Q: The target is a bacterial pseudaminic acid biosynthesis-associated methylase, and the binder is a nanobody.

Target sequence: MIEFGANRGMNLQALQLLMPSTKQNAIEINDTAVAELQKIIPLEHIFHQSILAWSSPQQWDLTLIKGVLIHINPDELANVYQKLVGSCKKYLLLVEYYNPSPMMVSYRGHSERLYKRDFAGEIMASYPQMKLINYGFMYKGDKNFPQDDLTYFLLEKNPSTQ

Starting nanobody: QVQLVESGGGLVQAGDSLTLSCAASGRTRGVLSYGWFRQHPGKEREFVASIFVISDSTYYADSVKGRFTISRDDVKNMVYLQMNSLKPEDTAVYYCAAARRLIPLRSPEEADYWGQGTQVTVSS

Predicted complex (target, then binder):
Amino acid sequence: MIEFGANRGMNLQALQLLMPSTKQNAIEINDTAVAELQKIIPLEHIFHQSILAWSSPQQWDLTLIKGVLIHINPDELANVYQKLVGSCKKYLLLVEYYNPSPMMVSYRGHSERLYKRDFAGEIMASYPQMKLINYGFMYKGDKNFPQDDLTYFLLEKNPSTQ
Amino acid sequence: QVQLVESGGGLVQAGDSLTLSCAASGRTRGVLSYGWFRQHPGKEREFVASIFVISDSTYYADSVKGRFTISRDDVKNMVYLQMNSLKPEDTAVYYCAAARRLIPLRSPEEADYWGQGTQVTVSS
């Protein structure tokens, strides 16, 4: 599997408990986060670079992205979608704040912007080989986003069956 | 709706092997885990084995580990339980189960679909 923007590897650690035989890979730009990731997975499985600059001919059975697409400038989303789909051999798991229409949210007193939208719907519209097979809500009780529960979308790359 | 149909149950002697089969049909897209449970007379269903579709990771109850093997055929939509070195304590009704949740099937409460069950009887 590969995670886009793995940070310190908290999701990868949780997945090791569920899927202990799955080889894990990560894309992460932050030096401190990569130092923590090396404690969890081999350095040769860590892509220490931006997801915007990253490319690979390799594919993984599971591609994961969680809490990253909402920080991407909308002008870059098409590039990131192409990389997510290109890296995916079978499954793509998106875990993001969902909105049925594109919406920008600014934090009061914060310098960051969040771009809430239908990321899964946009990927499926551009990549008809990607099929939605399951979705659900993952509430975290984040007071900064009281109406913005995390939603997971599990897509399958299925080139000829359905 | 997902339909699950078990087969391959029967009467065997201690030390014998038996293969259970489960045919899955209907809306099987989005099933993320398949499993086997068993029910001893007068007891609740207990976990035997499961397979997680995303990773093909397998999970076993301690009582069957090393003797039983779960496997799956994606093309045929079949789930198998190979039971080796059978003991009288393995006598139960065996149920195929399926779940749509993003976690491995490990308890009866996690199952969304059930088969009718197949009887396995192991005589000494």

How does this design sit on the target?

A: Every structure and outcome here is predicted, and none rests on binding measurements. Numbering is sequential along each chain, with no antibody scheme.

The nanobody covers a largely hydrophobic surface. In CDR1, Arg29 rests against target Ile133 and Leu32 against Leu154. In CDR2, Phe52 and Ser55 meet target Met19, Ile54 sits among Leu62, Tyr91 and Leu154, and Tyr59 hydrogen-bonds to the Leu18 backbone. In CDR3, the Arg100 backbone bonds to target Asn134, Leu102 lies against Leu93 and Tyr152, and Pro104 touches Leu18. Framework Asp74 forms a salt bridge with target Lys90, which also has the binder's like-charged Arg72 nearby.

Q: With this design as the parent, what does Gly30→Phe + Ser57→Ile do? Gly30 grazes target Ile133 and Asn134, while Ser57 brushes Leu18, Met19 and Ser21.

A: The variant scores far below the parent, and the model cannot place it reliably. One or both bulky side chains may crowd the interface, but their effects cannot be separated.

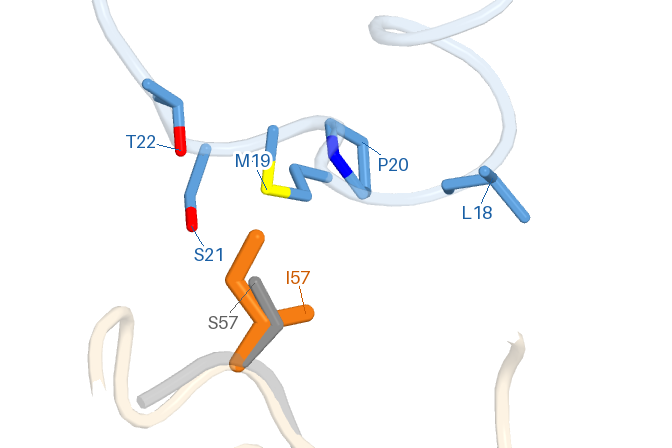
Ser57→Ile laid onto the parent's pose near target Leu18, Met19 and Ser21, with the old side chain gray, the new one orange and target residues blue. Each close-up shows one of several predicted models, with close polar atoms joined by dashes; some don't hold up in repeat predictions, and the text doesn't count them.

Q: What about Phe52→Arg + Leu102→Arg? Phe52 contacts target Met19, and Leu102 contacts Leu93 and Tyr152.

A: This is a much poorer predicted binder, with no dependable binding mode. Both substitutions bring charge to hydrophobic contacts, where the cost of shedding water probably goes unpaid.

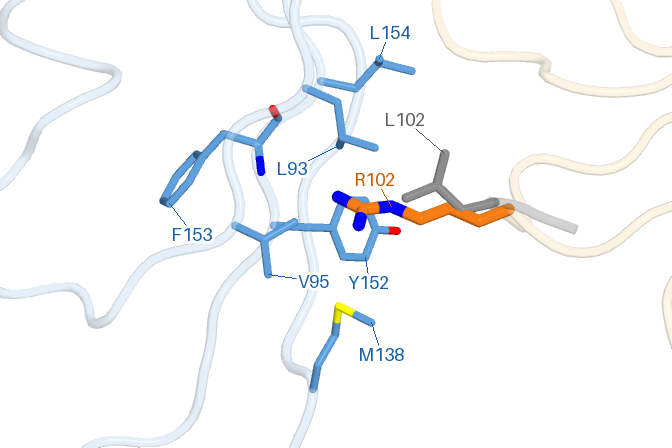
Leu102→Arg laid onto the parent's pose near target Leu93, Tyr152 and Leu154.

Q: How does Leu102→Ala + Pro104→Phe fare? Leu102 lies on target Leu93 and Tyr152, and Pro104 on Leu18.

A: By the model, it is far less likely to bind, and its placement is uncertain. Alanine may leave a gap where leucine sat, and losing proline may loosen CDR3.

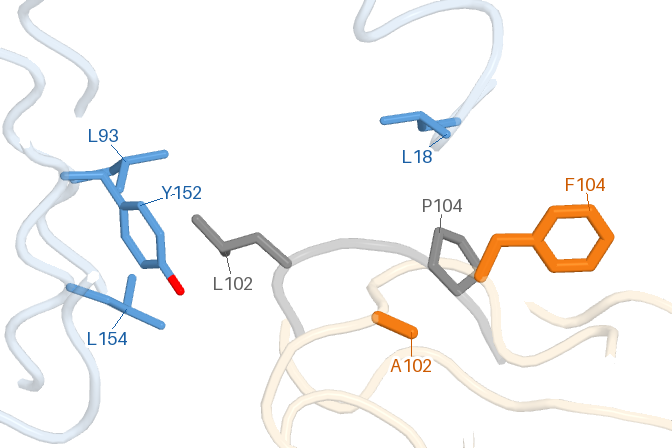
Leu102→Ala + Pro104→Phe laid onto the parent's pose near target Leu18, Leu93 and Tyr152.

Q: And Phe52→Ile + Pro104→Ile, at the contacts with target Met19 and Leu18 respectively?

A: The pair is expected to reduce affinity, and no trustworthy pose emerges. Both sites stay hydrophobic, so shape or loop conformation probably matters at one or both.

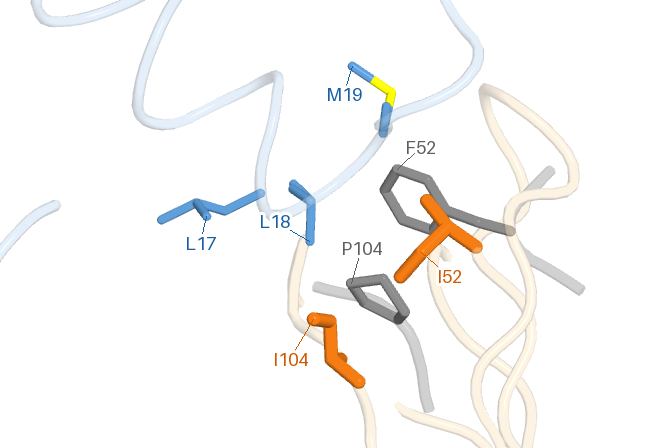
Phe52→Ile + Pro104→Ile near target Leu17, Leu18 and Met19.

Q: What follows from Arg29→Ser + Ile54→Phe? Arg29 leans on target Ile133, and Ile54 on Leu62, Tyr91 and Leu154.

A: It scores well below the parent, with no settled position on the target. Serine lacks arginine's reach, and an aromatic ring may not fit the space around Ile54.

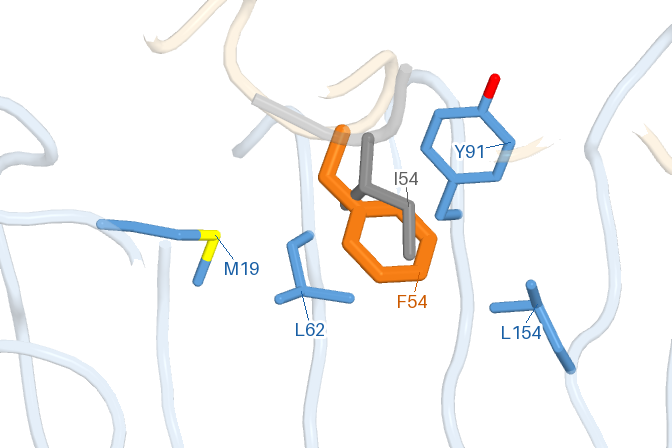
Ile54→Phe among target Met19, Leu62, Tyr91 and Leu154.

Q: Ser55 touches target Met19. What does Ser55→Phe do alone?

A: It scores about level with the parent, which stays in place. The ring keeps Met19 and also reaches target Met1, Thr22 and Leu62. However, Tyr59 loses its hydrogen bond to Leu18, and Pro104 loses contact with that same residue. The gains and losses seem to cancel.

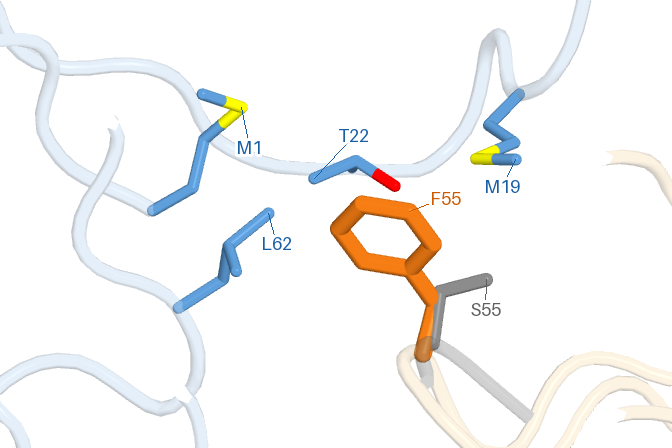
Ser55→Phe near target Met1, Met19, Thr22 and Leu62.

Q: What about Pro104→Tyr, at the contact with target Leu18?

A: The variant is a poorer predicted binder, and the model leaves its pose unresolved. This time the loss belongs to position 104 alone. Proline's compact ring and restrained backbone may suit this part of the loop.

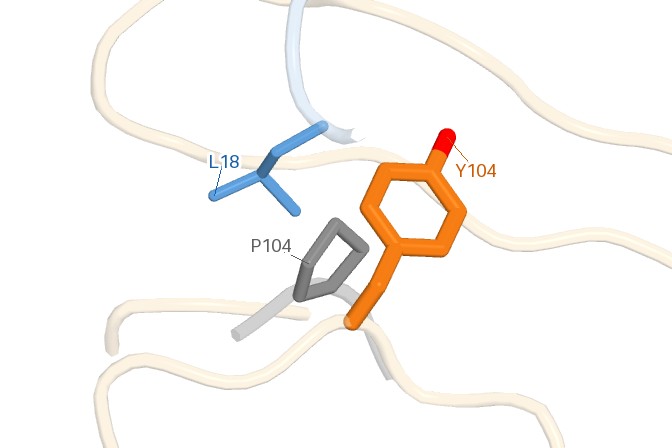
Pro104→Tyr beside target Leu18.

Q: How does Arg29→Ser + Gly30→Ser compare? Arg29 rests on target Ile133, and Gly30 skims Ile133 and Asn134.

A: It scores below the parent. Ser29 hardly reaches Ile133, while Ser30 remains as peripheral as the glycine. Losing arginine's long aliphatic stem is a plausible cause, though neither substitution is isolated.

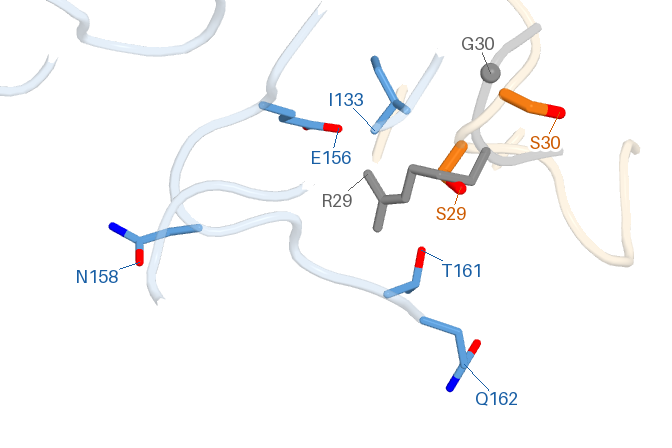
Arg29→Ser + Gly30→Ser near target Ile133 and Glu156.

Q: And Ser55→Tyr + Tyr59→Asp? Ser55 meets target Met19, and Tyr59 bonds to the Leu18 backbone.

A: Binding is less likely, by the model, and the arrangement of the complex is unclear. Since phenylalanine is tolerated at 55, suspicion leans toward the short, charged Asp59, but the extra hydroxyl on Tyr55 could also matter.

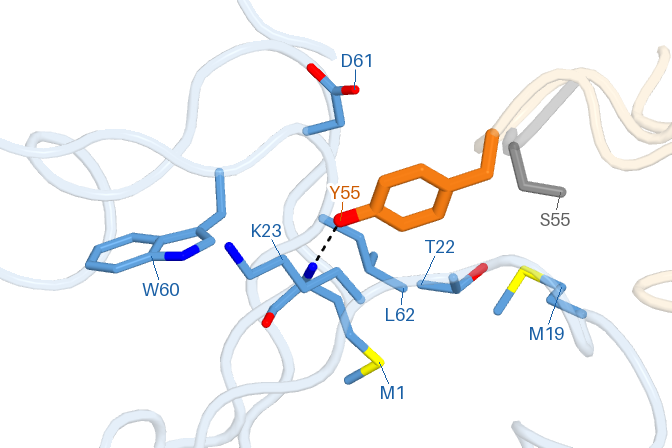
Ser55→Tyr near target Met1, Met19, Thr22 and Leu62.

Q: What does Ser57→Tyr + Leu102→Met do? Ser57 lightly touches target Leu18, Met19 and Ser21, and Leu102 sits against Leu93 and Tyr152.

A: These substitutions are expected to reduce affinity. Tyr57 meets target Pro20, and Met102 keeps leucine's partners, so the contacts do not explain the decline. Flexible methionine may fit less snugly, or tyrosine may be too large.

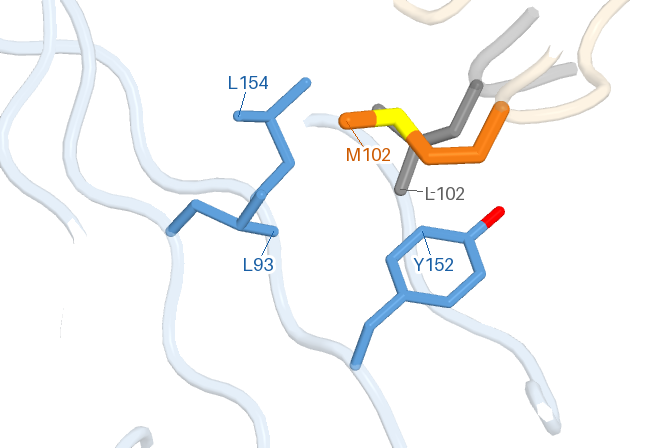
Leu102→Met beside target Leu93, Tyr152 and Leu154.

Q: What about Gly30→Pro + Tyr59→Phe? Gly30 just reaches target Ile133 and Asn134, and Tyr59 hydrogen-bonds to the Leu18 backbone.

A: This variant scores above the parent and replaces it, so both substitutions carry forward. The Pro30 backbone hydrogen-bonds to target Asn134, and Phe59 gives up the Leu18 bond to lie against Pro20. Proline may hold CDR1 in a suitable shape, and aromatic rings often pair well with proline, but the credit cannot be divided.

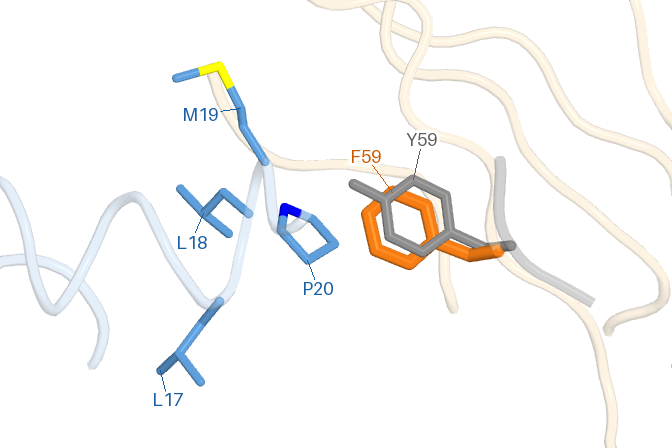
Tyr59→Phe near target Leu18, Met19 and Pro20.

Q: On this parent, how does Pro104→Phe fare alone, where proline touches target Leu18?

A: It is a poorer predicted binder. Phe104 still touches Leu18, so the larger ring finds no new partner. As with the other replacements here, losing proline's hold on the loop is a reasonable explanation.

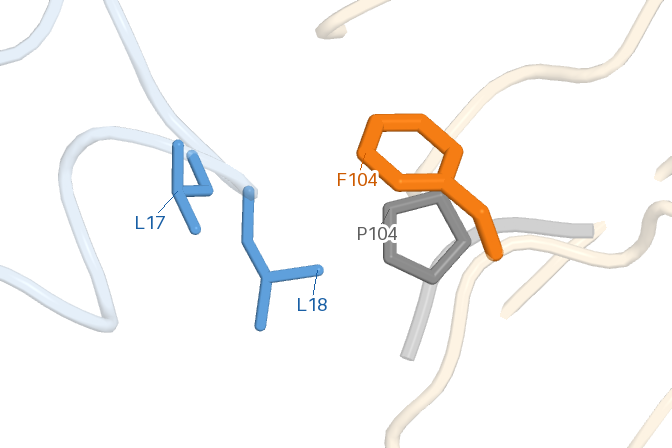
Pro104→Phe beside target Leu17 and Leu18.

Q: And Arg29→Lys + Ala99→Leu? In this parent, Arg29 contacts target Ile133 and forms a salt bridge with Glu156, while Ala99 in CDR3 has no lasting target contact.

A: The pair is expected to enhance affinity, and the variant becomes the parent. Lys29 keeps both of arginine's interactions, Leu99 also makes no lasting contact, and binder Leu32 now reaches target Asn134. The loops may settle a little differently, but the contacts do not show which substitution is responsible.

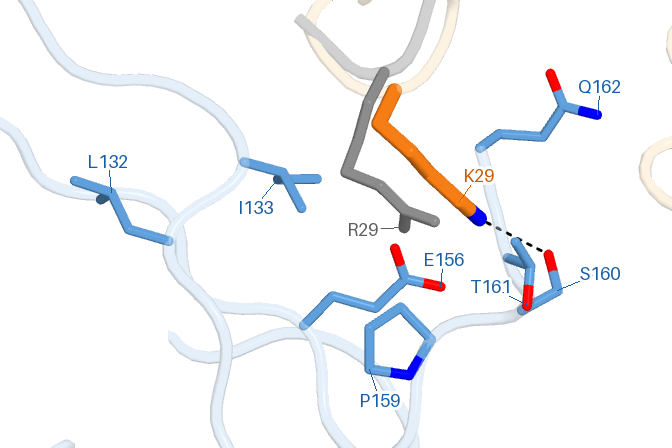
Arg29→Lys near target Ile133 and Glu156.

Q: What does Lys29→Phe + Ile54→Val do? Lys29 engages target Ile133 and Glu156, and Ile54 nestles among Leu62, Tyr91 and Leu154.

A: The model finds it much less likely to bind and gives it no reliable pose. Phenylalanine cannot form the salt bridge, and valine may underfill the hydrophobic site. Either or both could be at fault.

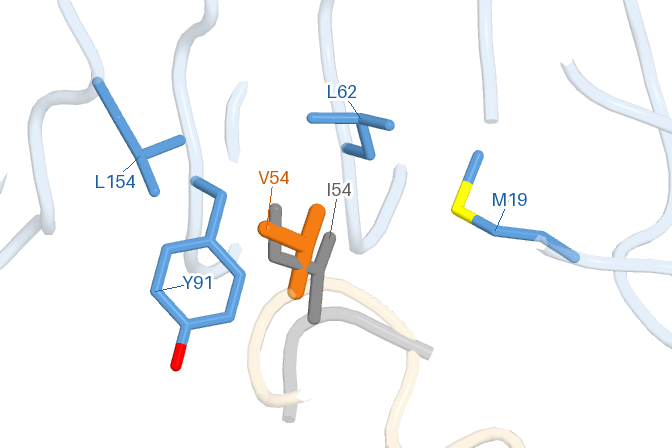
Ile54→Val among target Met19, Leu62, Tyr91 and Leu154.

Q: What about Ser57→Asp? Ser57 makes only glancing contact with target Leu18, Met19, Pro20 and Ser21.

A: It scores above the parent and is kept. Asp57 sits against Met19, Pro20 and Ser21, and hydrogen-bonds to both the backbone and side chain of Ser21. A compact carboxylate probably suits this loop's hydrogen-bond donors, which the isoleucine and tyrosine in earlier variants could not engage in the same way.

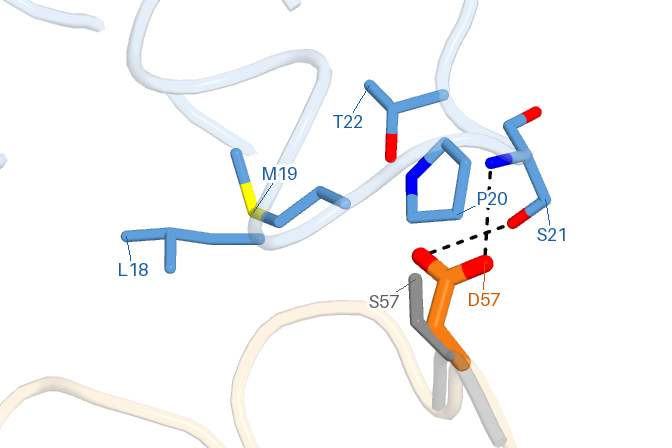
Ser57→Asp near target Met19, Pro20 and Ser21.

Q: Which design is best overall?

A: The one carrying Arg29→Lys + Gly30→Pro + Ser57→Asp + Tyr59→Phe + Ala99→Leu. It is a far better predicted binder than the start, with a confidently modelled interface. Some charges remain awkward: binder Arg72 is still near target Lys90, and binder Asp74 now lies near Glu156, without its Lys90 salt bridge.

Final nanobody: QVQLVESGGGLVQAGDSLTLSCAASGRTKPVLSYGWFRQHPGKEREFVASIFVISDDTFYADSVKGRFTISRDDVKNMVYLQMNSLKPEDTAVYYCAALRRLIPLRSPEEADYWGQGTQVTVSS

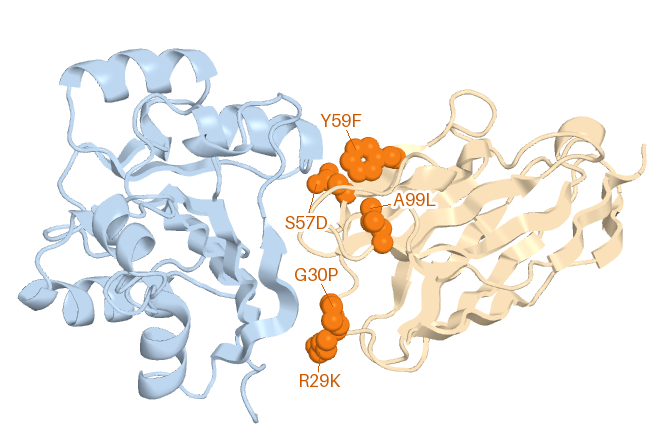
The whole final complex, with the target pale blue, the binder pale orange and side chains that differ from the start as orange spheres.

Q: What does this target want from a binder?

A: The predictions favor a closely fitted hydrophobic center: binder Phe52 on target Leu18 and Met19, Ile54 among Met19, Leu62, Tyr91 and Leu154, Leu32 on Leu154, Leu102 on Leu93 and Tyr152, and Pro104 on Leu18.

Around that center, they favor a long, positive side chain at binder position 29 for target Ile133 and Glu156, and aspartate at 57 for Ser21. Pro30, whose backbone bonds to target Asn134, is favored together with Phe59 against Pro20. Leu99 is supported only alongside Lys29.

They argue against aromatic replacements for Pro104 and, on the evidence of paired substitutions, against charging the hydrophobic center, resizing Ile54 or shortening residue 29. Extra bulk at 55 brings no predicted gain, apparently because its new contacts come at the expense of existing ones.